# Tuning a minibinder against a class II aldolase/adducin family protein

The target is a class II aldolase/adducin family protein from Acidobacteriota, and the sequence used here may represent just one domain of it.

Target sequence: MGASTARRPAWRLDRRTRTREMTSCHLHRTRLELVSAGARLGQAGLILPGEGNLSVLVDAPGRSIVMTPRGVDKARLDAASLVAVTWPEGDHGQWRRLELPERASTEARMHLAVYEERPGTRAVVHAHPPRVLALAGRGLLPDVALLDEGVELLGGVGWVPALTPGSLRLAQEVATALLDVPACVLERHGAVTVGDSLEEALRRMLLLERLAGLTLEGV

Starting binder, 87 residues long: MLEEILELAKKIFAVAPPDSNTAKSTRKLVRRFLRDYDDFRHHGHHGDEEDLRRKANILYTYLKQALRQARRRHRRRRRRRRRRRRR

In silico complex, binder last:
């Protein structure tokens, strides 16, 4: 957009210019945080290539998230490849109907359902923690009471029966399970955690797997 | 196990407000389990019994956690009412 002014005095580098620069810096930082979180999930053994998806609600007018694309190794994300999804406020159930960018995660609607139906959520992490899944196969959930941190950061663990990955029904059931607790197990699939920040959602996922390990050991 | 699930749900409903997320989730999950249980009884195969048992164990574990949380929240509500009345 061609602004006409040839020069801007230093005293006129004002709130508007700083706001744009801070918004761009925040979005860049958000993308780098997602790359780091994906790498940390990979390092912890919670995702294999092609598994998992992460998103963060960005501070922008309207409702927008930045999320991982489909078909990539989430432990080796390229910040430029992350996908922005924006959807309008107001209409209940928009997460079901919204036309998604082609590159968005095949489970994007699950993330959108959580954001829409669980106000206050700023990050969603979906991974495939093996010990959590082993417990679920035995008919058990991680016992949050085995650590004070489990009670404090999680409080409890939700359960979602086996449903088709990427389906609208799975997305709805995950959003429902997360209304009362910040973590849930998706039977034969994985787990989802939420947080007020990406770091919190990631910490909850790591803690969930740690509690599952402790539960398997009978402690 | 069905009896134990229903007993836990009953205890949850005694302490959780009816419109709470805990009560809503409990109703939904128990209704789903009862449908699966009823389907098994009318159309079941041997493999379906093992699957139903696994689902029952998971639901039982979830409900035990939910009851503990509901009781903690209930106790906190009672403490807040006592403090307000002493002003």
């Amino acid at each position: 957009m061609g602004a006409s002014t040839a020069r801007r005095p230093a005293w006129r580098l004002d709130r508007r210019t700083r706001t744009r620069e801070m918004t761009s810096c925040h979005l860049h930082r958000t993308r780098l945080e997602l790359v780091s979180a994906g790498a940390r999930l990979g390092q912890a053994g919670l995702i294999l290539p092609g598994e998992g998806n992460l998103s963060v609600l960005v501070d922008a007018p309207g409702r927008s998230i930045v999320m991982t694309p489909r078909g990539v190794d989430k432990a080796r994300l390229d910040a430029a490849s992350l996908v922005a999804v924006t959807w309008p406020e107001g209409d209940h159930g928009q997460w079901r109907r919204l036309e998604l960018p082609e590159r968005a995660s095949t489970e994007a609607r699950m993330h959108l359902a959580v954001y829409e139906e669980r106000p206050g959520t700023r990050a969603v992490v979906h991974a495939h923690p093996p010990r959590v899944l082993a417990l679920a196969g035995r008919g058990l959930l991680p016992d949050v009471a085995l650590l004070d941190e489990g009670v404090e950061l999680l409080g409890g663990v939700g359960w979602v029966p086996a449903l088709t990955p990427g389906s609208l029904r799975l997305a709805q059931e995950v959003a429902t399970a997360l209304l009362d607790v910040p973590a849930c197990v998706l039977e034969r699939h994985g787990a989802v955690t939420v947080g007020d920040s990406l770091e919190e959602a990631l910490r909850r996922m790591l803690l969930l797997e740690r509690l599952a390990g402790l539960t398997l050991e009978g402690v | 196990m069905l009896e134990e699930i229903l007993e836990l749900a009953k205890k949850i409903f005694a302490v959780a407000p009816p419109d709470s997320n805990t009560a809503k989730s409990t109703r939904k999950l128990v209704r789903r389990f009862l449908r699966d249980y009823d389907d098994f009884r009318h159309h079941g195969h041997h493999g379906d019994e093992e699957d139903l048992r696994r689902k029952a164990n998971i639901l039982y574990t979830y409900l035990k956690q939910a009851l503990r949380q509901a009781r903690r929240r209930h106790r906190r509500r009672r403490r807040r009412r006592r403090r307000r009345r002493r002003r």

The site on the target is built largely from loops, including G139 to D143 and G155 to V157, beside a short strand carrying G158 and W159. A neighbouring helix presents R169, E173, T176 and L179, followed by D180 in a loop. E187 and R188 add another charged patch.

The binder meets this surface with its second and third helices. From helix 2, N21 and T22 reach target L179 and D180, while K28 and R32 pair with target E173. From helix 3, I58 lies against target L141 and W159, Q65 and Q69 hydrogen-bond to loop backbone, and R73 forms a salt bridge with target D180.

Every structure and binding outcome here is a computed prediction, with no affinity measurement behind it. Each design makes one or more swaps in the binder and is compared with the current lead, the best design up to that point.

## N21R

With N21R, the binder is predicted to bind more weakly. In helix 2, the original asparagine hydrogen-bonds to the backbone of target L179 and rests against L179 and D180. The arginine variant cannot be placed reliably on the target, so its contacts are unknown. A short amide may suit this close approach to the backbone better than a long, charged chain.

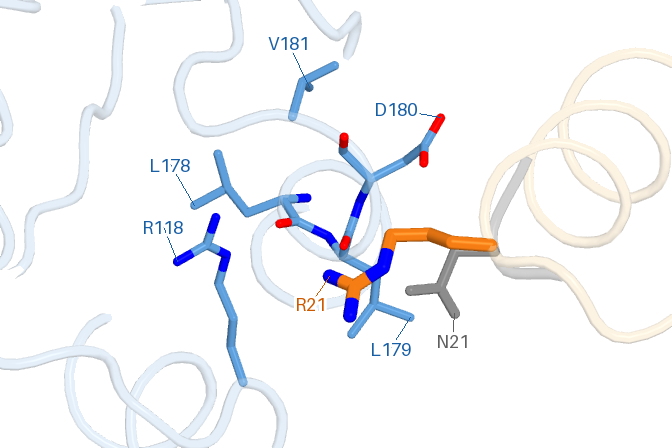
N21R laid onto the earlier design's pose near target L179 and D180, with the old side chain gray, the new one orange and target residues blue. Throughout, dashed lines are the polar contacts of just the one model drawn; the description keeps to bonds found in a majority of the models.

## R32M

R32M also weakens predicted binding. Binder R32, in helix 2, touches target P161 and forms a salt bridge with E173, although it sits near the like charge of R169. Methionine would remove both the repulsion and the attraction, and its pose is uncertain. The salt bridge is probably worth more than the repulsion costs.

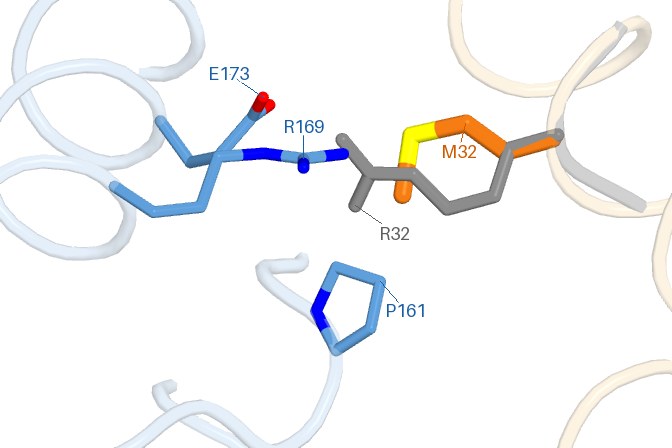
R32M with target P161, R169 and E173.

## K28H

The K28H design is predicted to bind more tightly. Lysine's salt bridge with target E173 becomes a hydrogen bond from histidine, and the contact with T176 stays. Elsewhere, binder R32 and R35 no longer sit close to target R169, while binder R54 loses some contact with E187. A compact polar ring may satisfy E173 without crowding more positive charge into this area. K28H is carried forward.

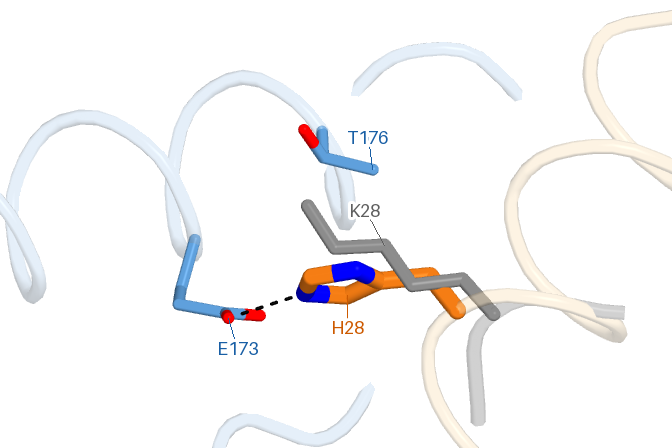
K28H with target E173 and T176.

## R72K/R73H

Together, R72K/R73H give a design predicted to bind more weakly, with no dependable pose. Both positions are in helix 3, where R72 has no lasting contact with the target and R73 pairs with target D180. Shorter and mostly uncharged, histidine is a poor substitute in a salt bridge. That makes R73H the likelier cause, though this design cannot separate the swaps.

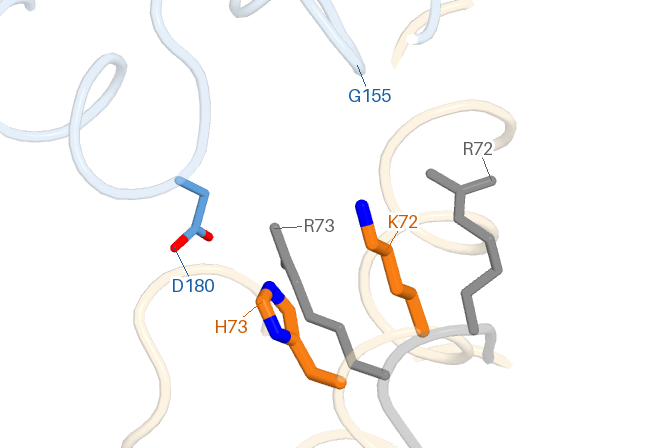
R72K/R73H with target G155 and D180.

## N21K

Putting in N21K lowers the predicted affinity. As with arginine, the model does not settle on a bound arrangement. Positive charge might look attractive beside target D180, but lysine gives up the amide that hydrogen-bonds to the L179 backbone, and apparently does not make up for it.

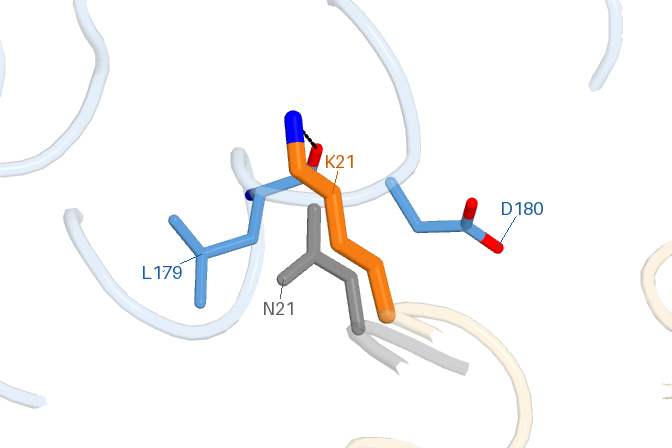
N21K with target L179 and D180.

## T22H

T22H is predicted to make the binder hold more weakly. Threonine, in helix 2, hydrogen-bonds to target D180, whereas histidine only leans against it. The small hydroxyl seems better placed for this carboxylate than a larger ring, even one that can donate a hydrogen bond.

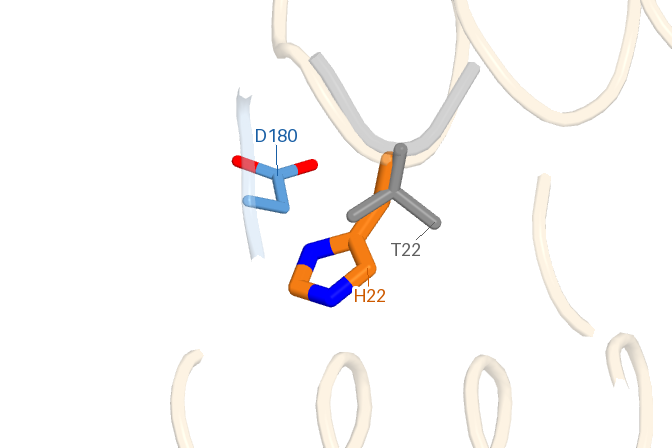
T22H with target D180.

## Q69Y

With Q69Y, the design is predicted to bind far more weakly. In the current lead, this helix 3 glutamine lies against target G155. The tyrosine variant has no trustworthy pose. Glycine leaves mostly backbone exposed, and a broad, stiff ring may fit against it less easily than a flexible polar chain.

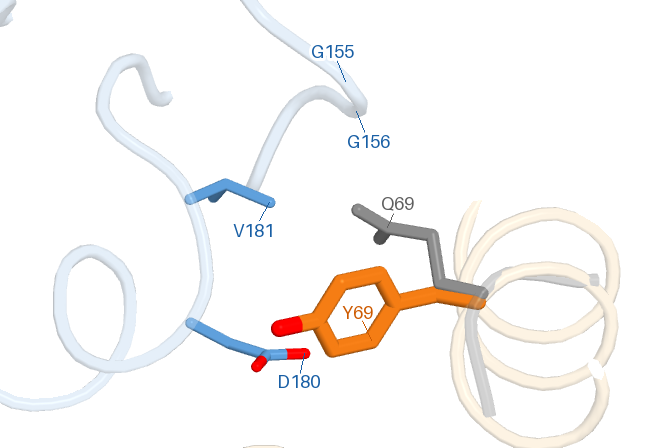
Q69Y laid onto the earlier design's pose near target G155, G156, D180 and V181.

## L29N/Y60R

The pair L29N/Y60R is predicted to bind far more tightly. Position 29, in helix 2, only grazes target W159 before and after, and position 60, in helix 3, makes no persistent target contact with either side chain. Nearby, binder R32 gains contact with W159, while binder R35 moves back near the like charge of target R169.

These contacts do not explain so large a gain. The swaps might alter how the binder's helices sit together, but neither can be credited alone. Both join K28H in the current lead.

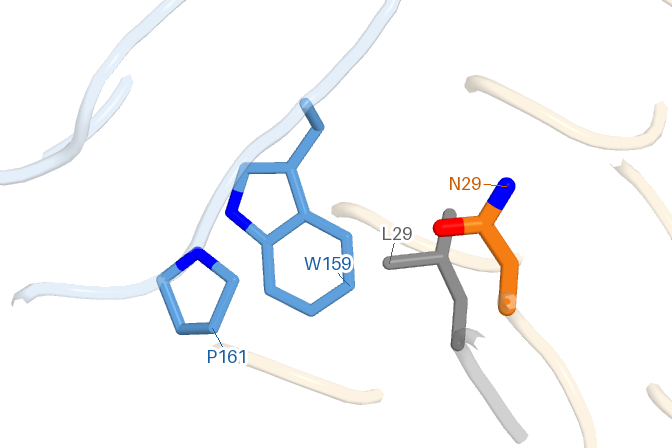
L29N, from the L29N/Y60R design, with target W159 and P161.

## H28F

H28F leaves the binder predicted to bind much more weakly, and its placement becomes unclear. Histidine hydrogen-bonds to target E173 and touches T176. Phenylalanine keeps an aromatic ring but has no polar atoms to offer the carboxylate. Since lysine also engages E173, the likely requirement here is a hydrogen-bond donor, with ring shape alone being insufficient.

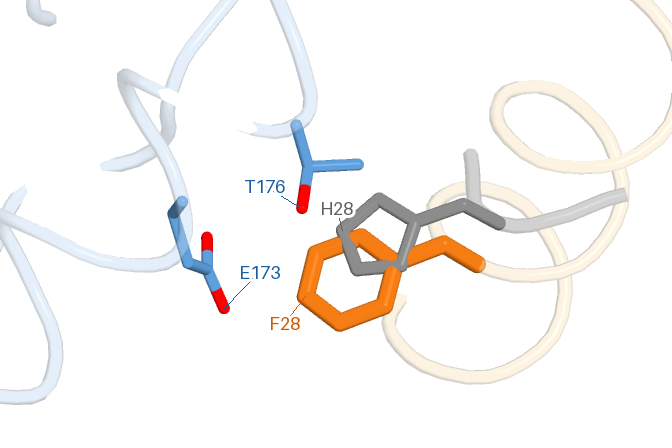
H28F with target E173 and T176.

## N21D/Q65R

Predicted binding is far weaker for N21D/Q65R, and no reliable complex emerges. In the current lead, binder Q65 hydrogen-bonds to the backbone of target P142 and V157 and lies against G156. Arginine may be too long for that spot. Meanwhile, aspartate at 21 loses the amide donor and brings negative charge toward target D180. Either swap, or both, could be responsible.

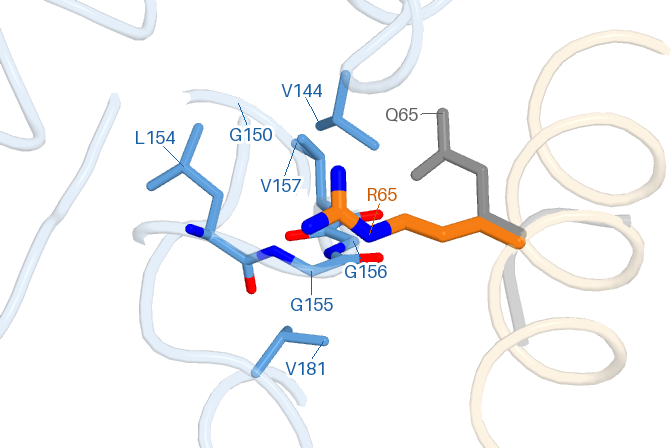
Q65R, from the N21D/Q65R design, laid onto the earlier design's pose near target G155, G156 and V157.

## N21Y

For N21Y, the prediction is much weaker binding. Tyrosine could in principle cover the hydrophobic side chain of target L179, but the model finds no convincing pose. Its hydroxyl lies much farther out than asparagine's amide, so it probably cannot reproduce the close hydrogen bond to the backbone.

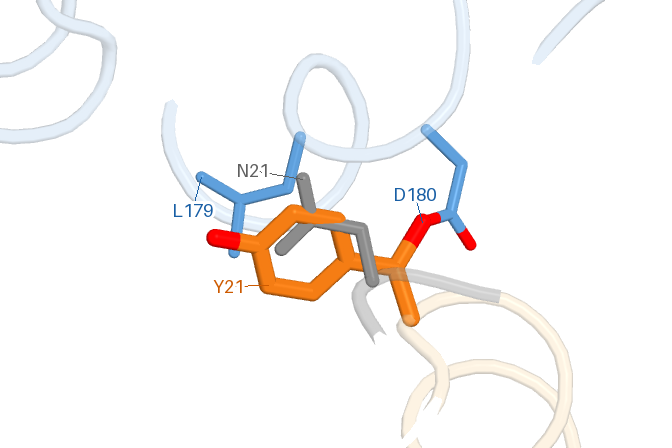
N21Y with target L179 and D180.

## R73F

The R73F design is expected to bind more weakly. The salt bridge with target D180 disappears, and phenylalanine finds no stable partner. Binder S25 and Y62 pick up hydrogen bonds to D180, but binder T22 loses its own, and R32 loses contact with target W159. Binder R35 also moves away from target R169. The rearrangement apparently fails to replace the charge pair, which fits the earlier R72K/R73H result.

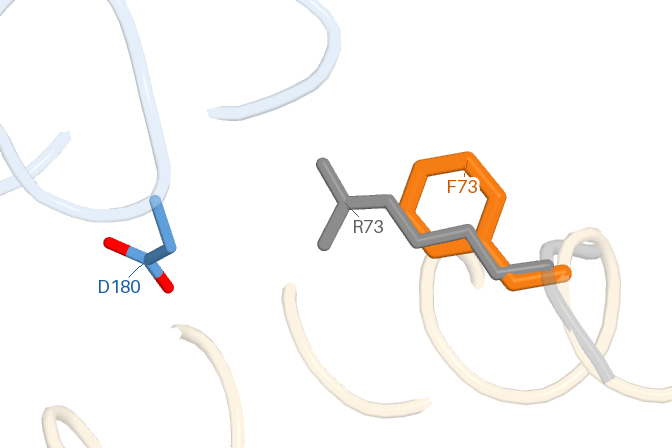
R73F with target D180.

## R32S

With R32S, predicted binding is again weaker. By now, binder R32 hydrogen-bonds to the backbone of target W159, lies across W159 and P161, and pairs with E173. Serine keeps none of these contacts, and relief of the repulsion between binder R35 and target R169 does not compensate. Taken with R32M, this suggests that the position needs both length and a positive, hydrogen-bonding tip.

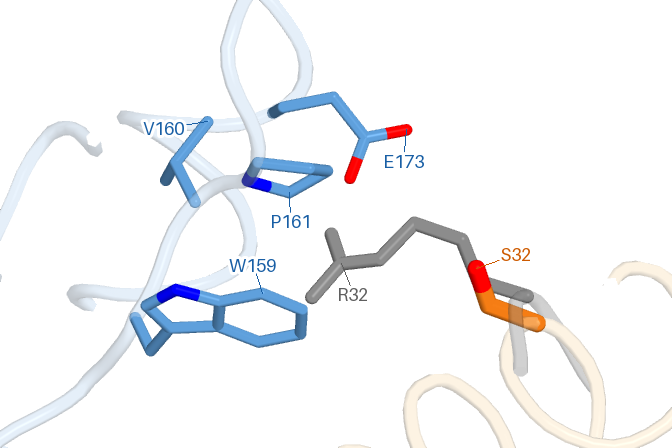
R32S with target W159, P161 and E173.

## Q69R

Q69R is predicted to make the binder hold more tightly. Where glutamine simply touches target G155, arginine also hydrogen-bonds to its backbone, contacts V181 and forms a salt bridge with D180. Binder Y62 gains contact with target V157 as well. Unlike tyrosine, arginine is flexible and positively charged, which plausibly lets it follow the loop and reach the carboxylate. Q69R becomes part of the current lead.

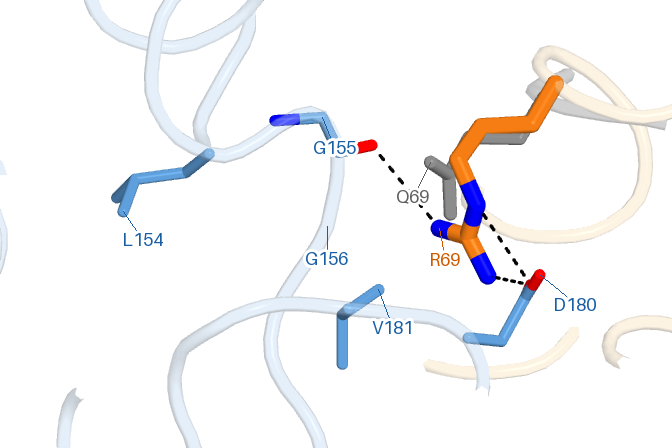
Q69R with target G155, D180 and V181.

## N21D/R69K

Combining N21D/R69K yields a design predicted to bind more weakly. Aspartate still touches target L179 and D180 but lacks the hydrogen bond to the L179 backbone. Lysine keeps the D180 salt bridge and the G155 contact, yet loses the hydrogen bond to G155 and the contact with V181. Both swaps preserve rough shape while shedding a backbone hydrogen bond, so the loss cannot be assigned to just one.

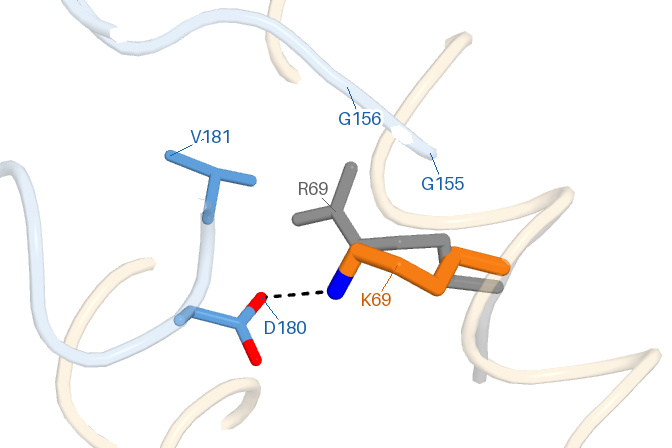
R69K, from the N21D/R69K design, with target G155, D180 and V181.

## T61Q

T61Q is predicted to bind more tightly. Threonine, in helix 3, only rests against target L141. Glutamine hydrogen-bonds to the backbone of G139 and L141 and lies along L140. Its longer reach and its amide, which can both donate and accept, seem well matched to this loop. That apparently outweighs the loss of binder N57's contact with G139 and of binder I58's backbone hydrogen bond to it. The swap is kept.

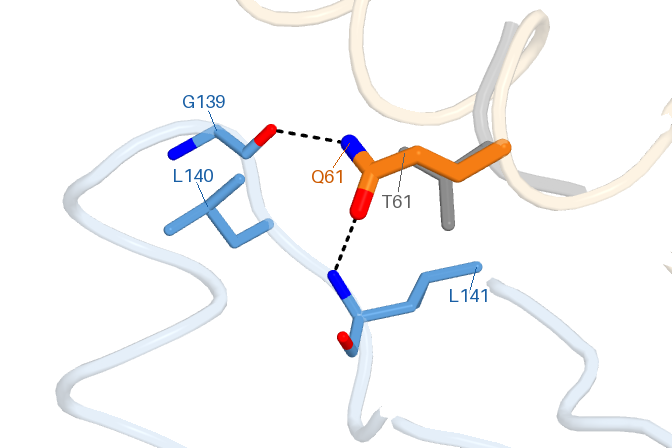
T61Q with target G139, L140 and L141.

## N21R/S25V

The N21R/S25V design is predicted to bind about as tightly as the current lead. Arginine touches target L179 but gives up the backbone hydrogen bond and the D180 contact. In the same helix, serine only brushes D180, while valine settles against L179, as does binder K24. Binder R54 and N57 gain contacts with target G137 and G139, respectively, but binder T22, R32 and Y62 lose some of their interactions.

Added hydrophobic contact around L179 may offset the lost hydrogen bonding. However, N21R alone was tried in an earlier background, so a rescue by valine is unproven. Neither swap is carried forward.

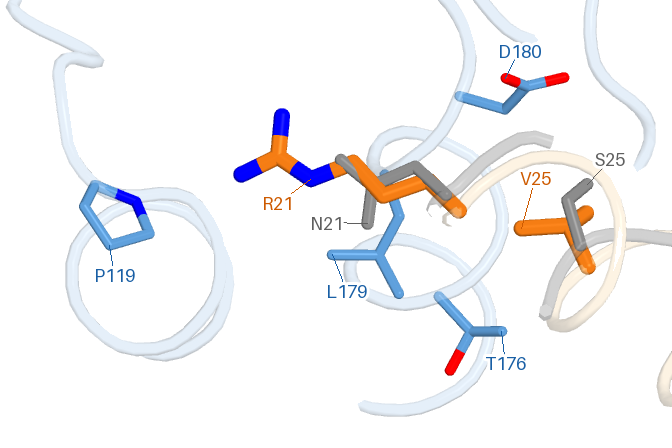
N21R/S25V with target T176, L179 and D180.

## Y62Q

Y62Q leaves predicted binding essentially unchanged. Tyrosine, in helix 3, rests on target V157 and G158, whereas glutamine only skims these residues, L141 and W159. Binder Q65 also loses its hydrogen bonds to the P142 and V157 backbone and its contact with G156. The contacts do not explain why this costs so little. The current lead keeps Y62.

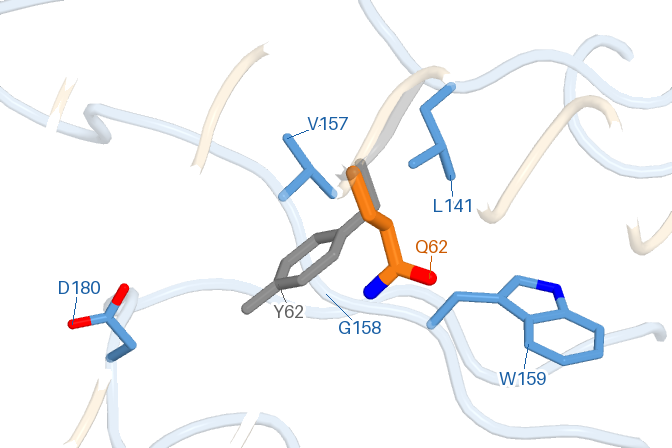
Y62Q with target L141, V157, G158 and W159.

## The resulting design

The best design overall carries K28H/L29N/Y60R/T61Q/Q69R. It is predicted to bind far more tightly than the starting binder, and its interface is modelled with confidence.

Final sequence: MLEEILELAKKIFAVAPPDSNTAKSTRHNVRRFLRDYDDFRHHGHHGDEEDLRRKANILRQYLKQALRRARRRHRRRRRRRRRRRRR

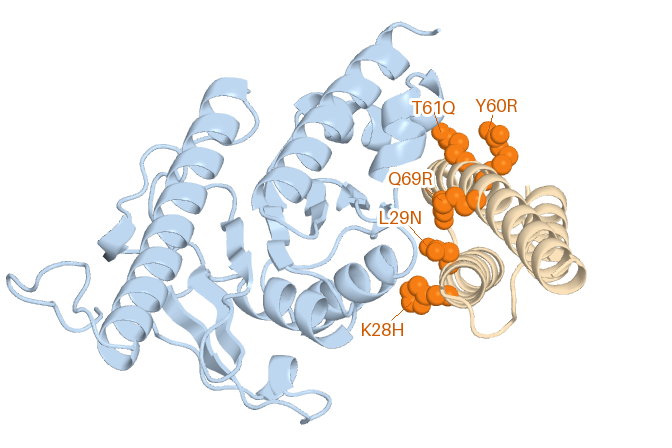
The whole final complex, with the target pale blue, the binder pale orange and the side chains that differ from the start shown as orange spheres.

## What this target wants from a binder

The predictions favor polar side chains that reach the target's exposed backbone: glutamine at binder position 61 for G139 and L141, arginine at 69 for G155, and asparagine at 21 for L179. Binder Q65 plays a similar role at P142 and V157, though the Y62Q result leaves its importance uncertain.

They also favor well-placed partners for the target's carboxylates. E173 is served by binder H28 and R32, and D180 by binder T22, R69 and R73. Binder I58 supplies hydrophobic contact with target L141 and W159, although it was never varied. N29 and R60 are best kept as a pair, since their large predicted benefit remains unexplained, while position 62 accepts either tyrosine or glutamine.

The predictions argue against tyrosine at 21 or 69, phenylalanine at 28 or 73, histidine at 22, and methionine or serine at 32. Replacing N21 on its own is consistently unfavorable. Above all, avoid trading a hydrogen bond or salt bridge for bulk that offers the target no polar partner.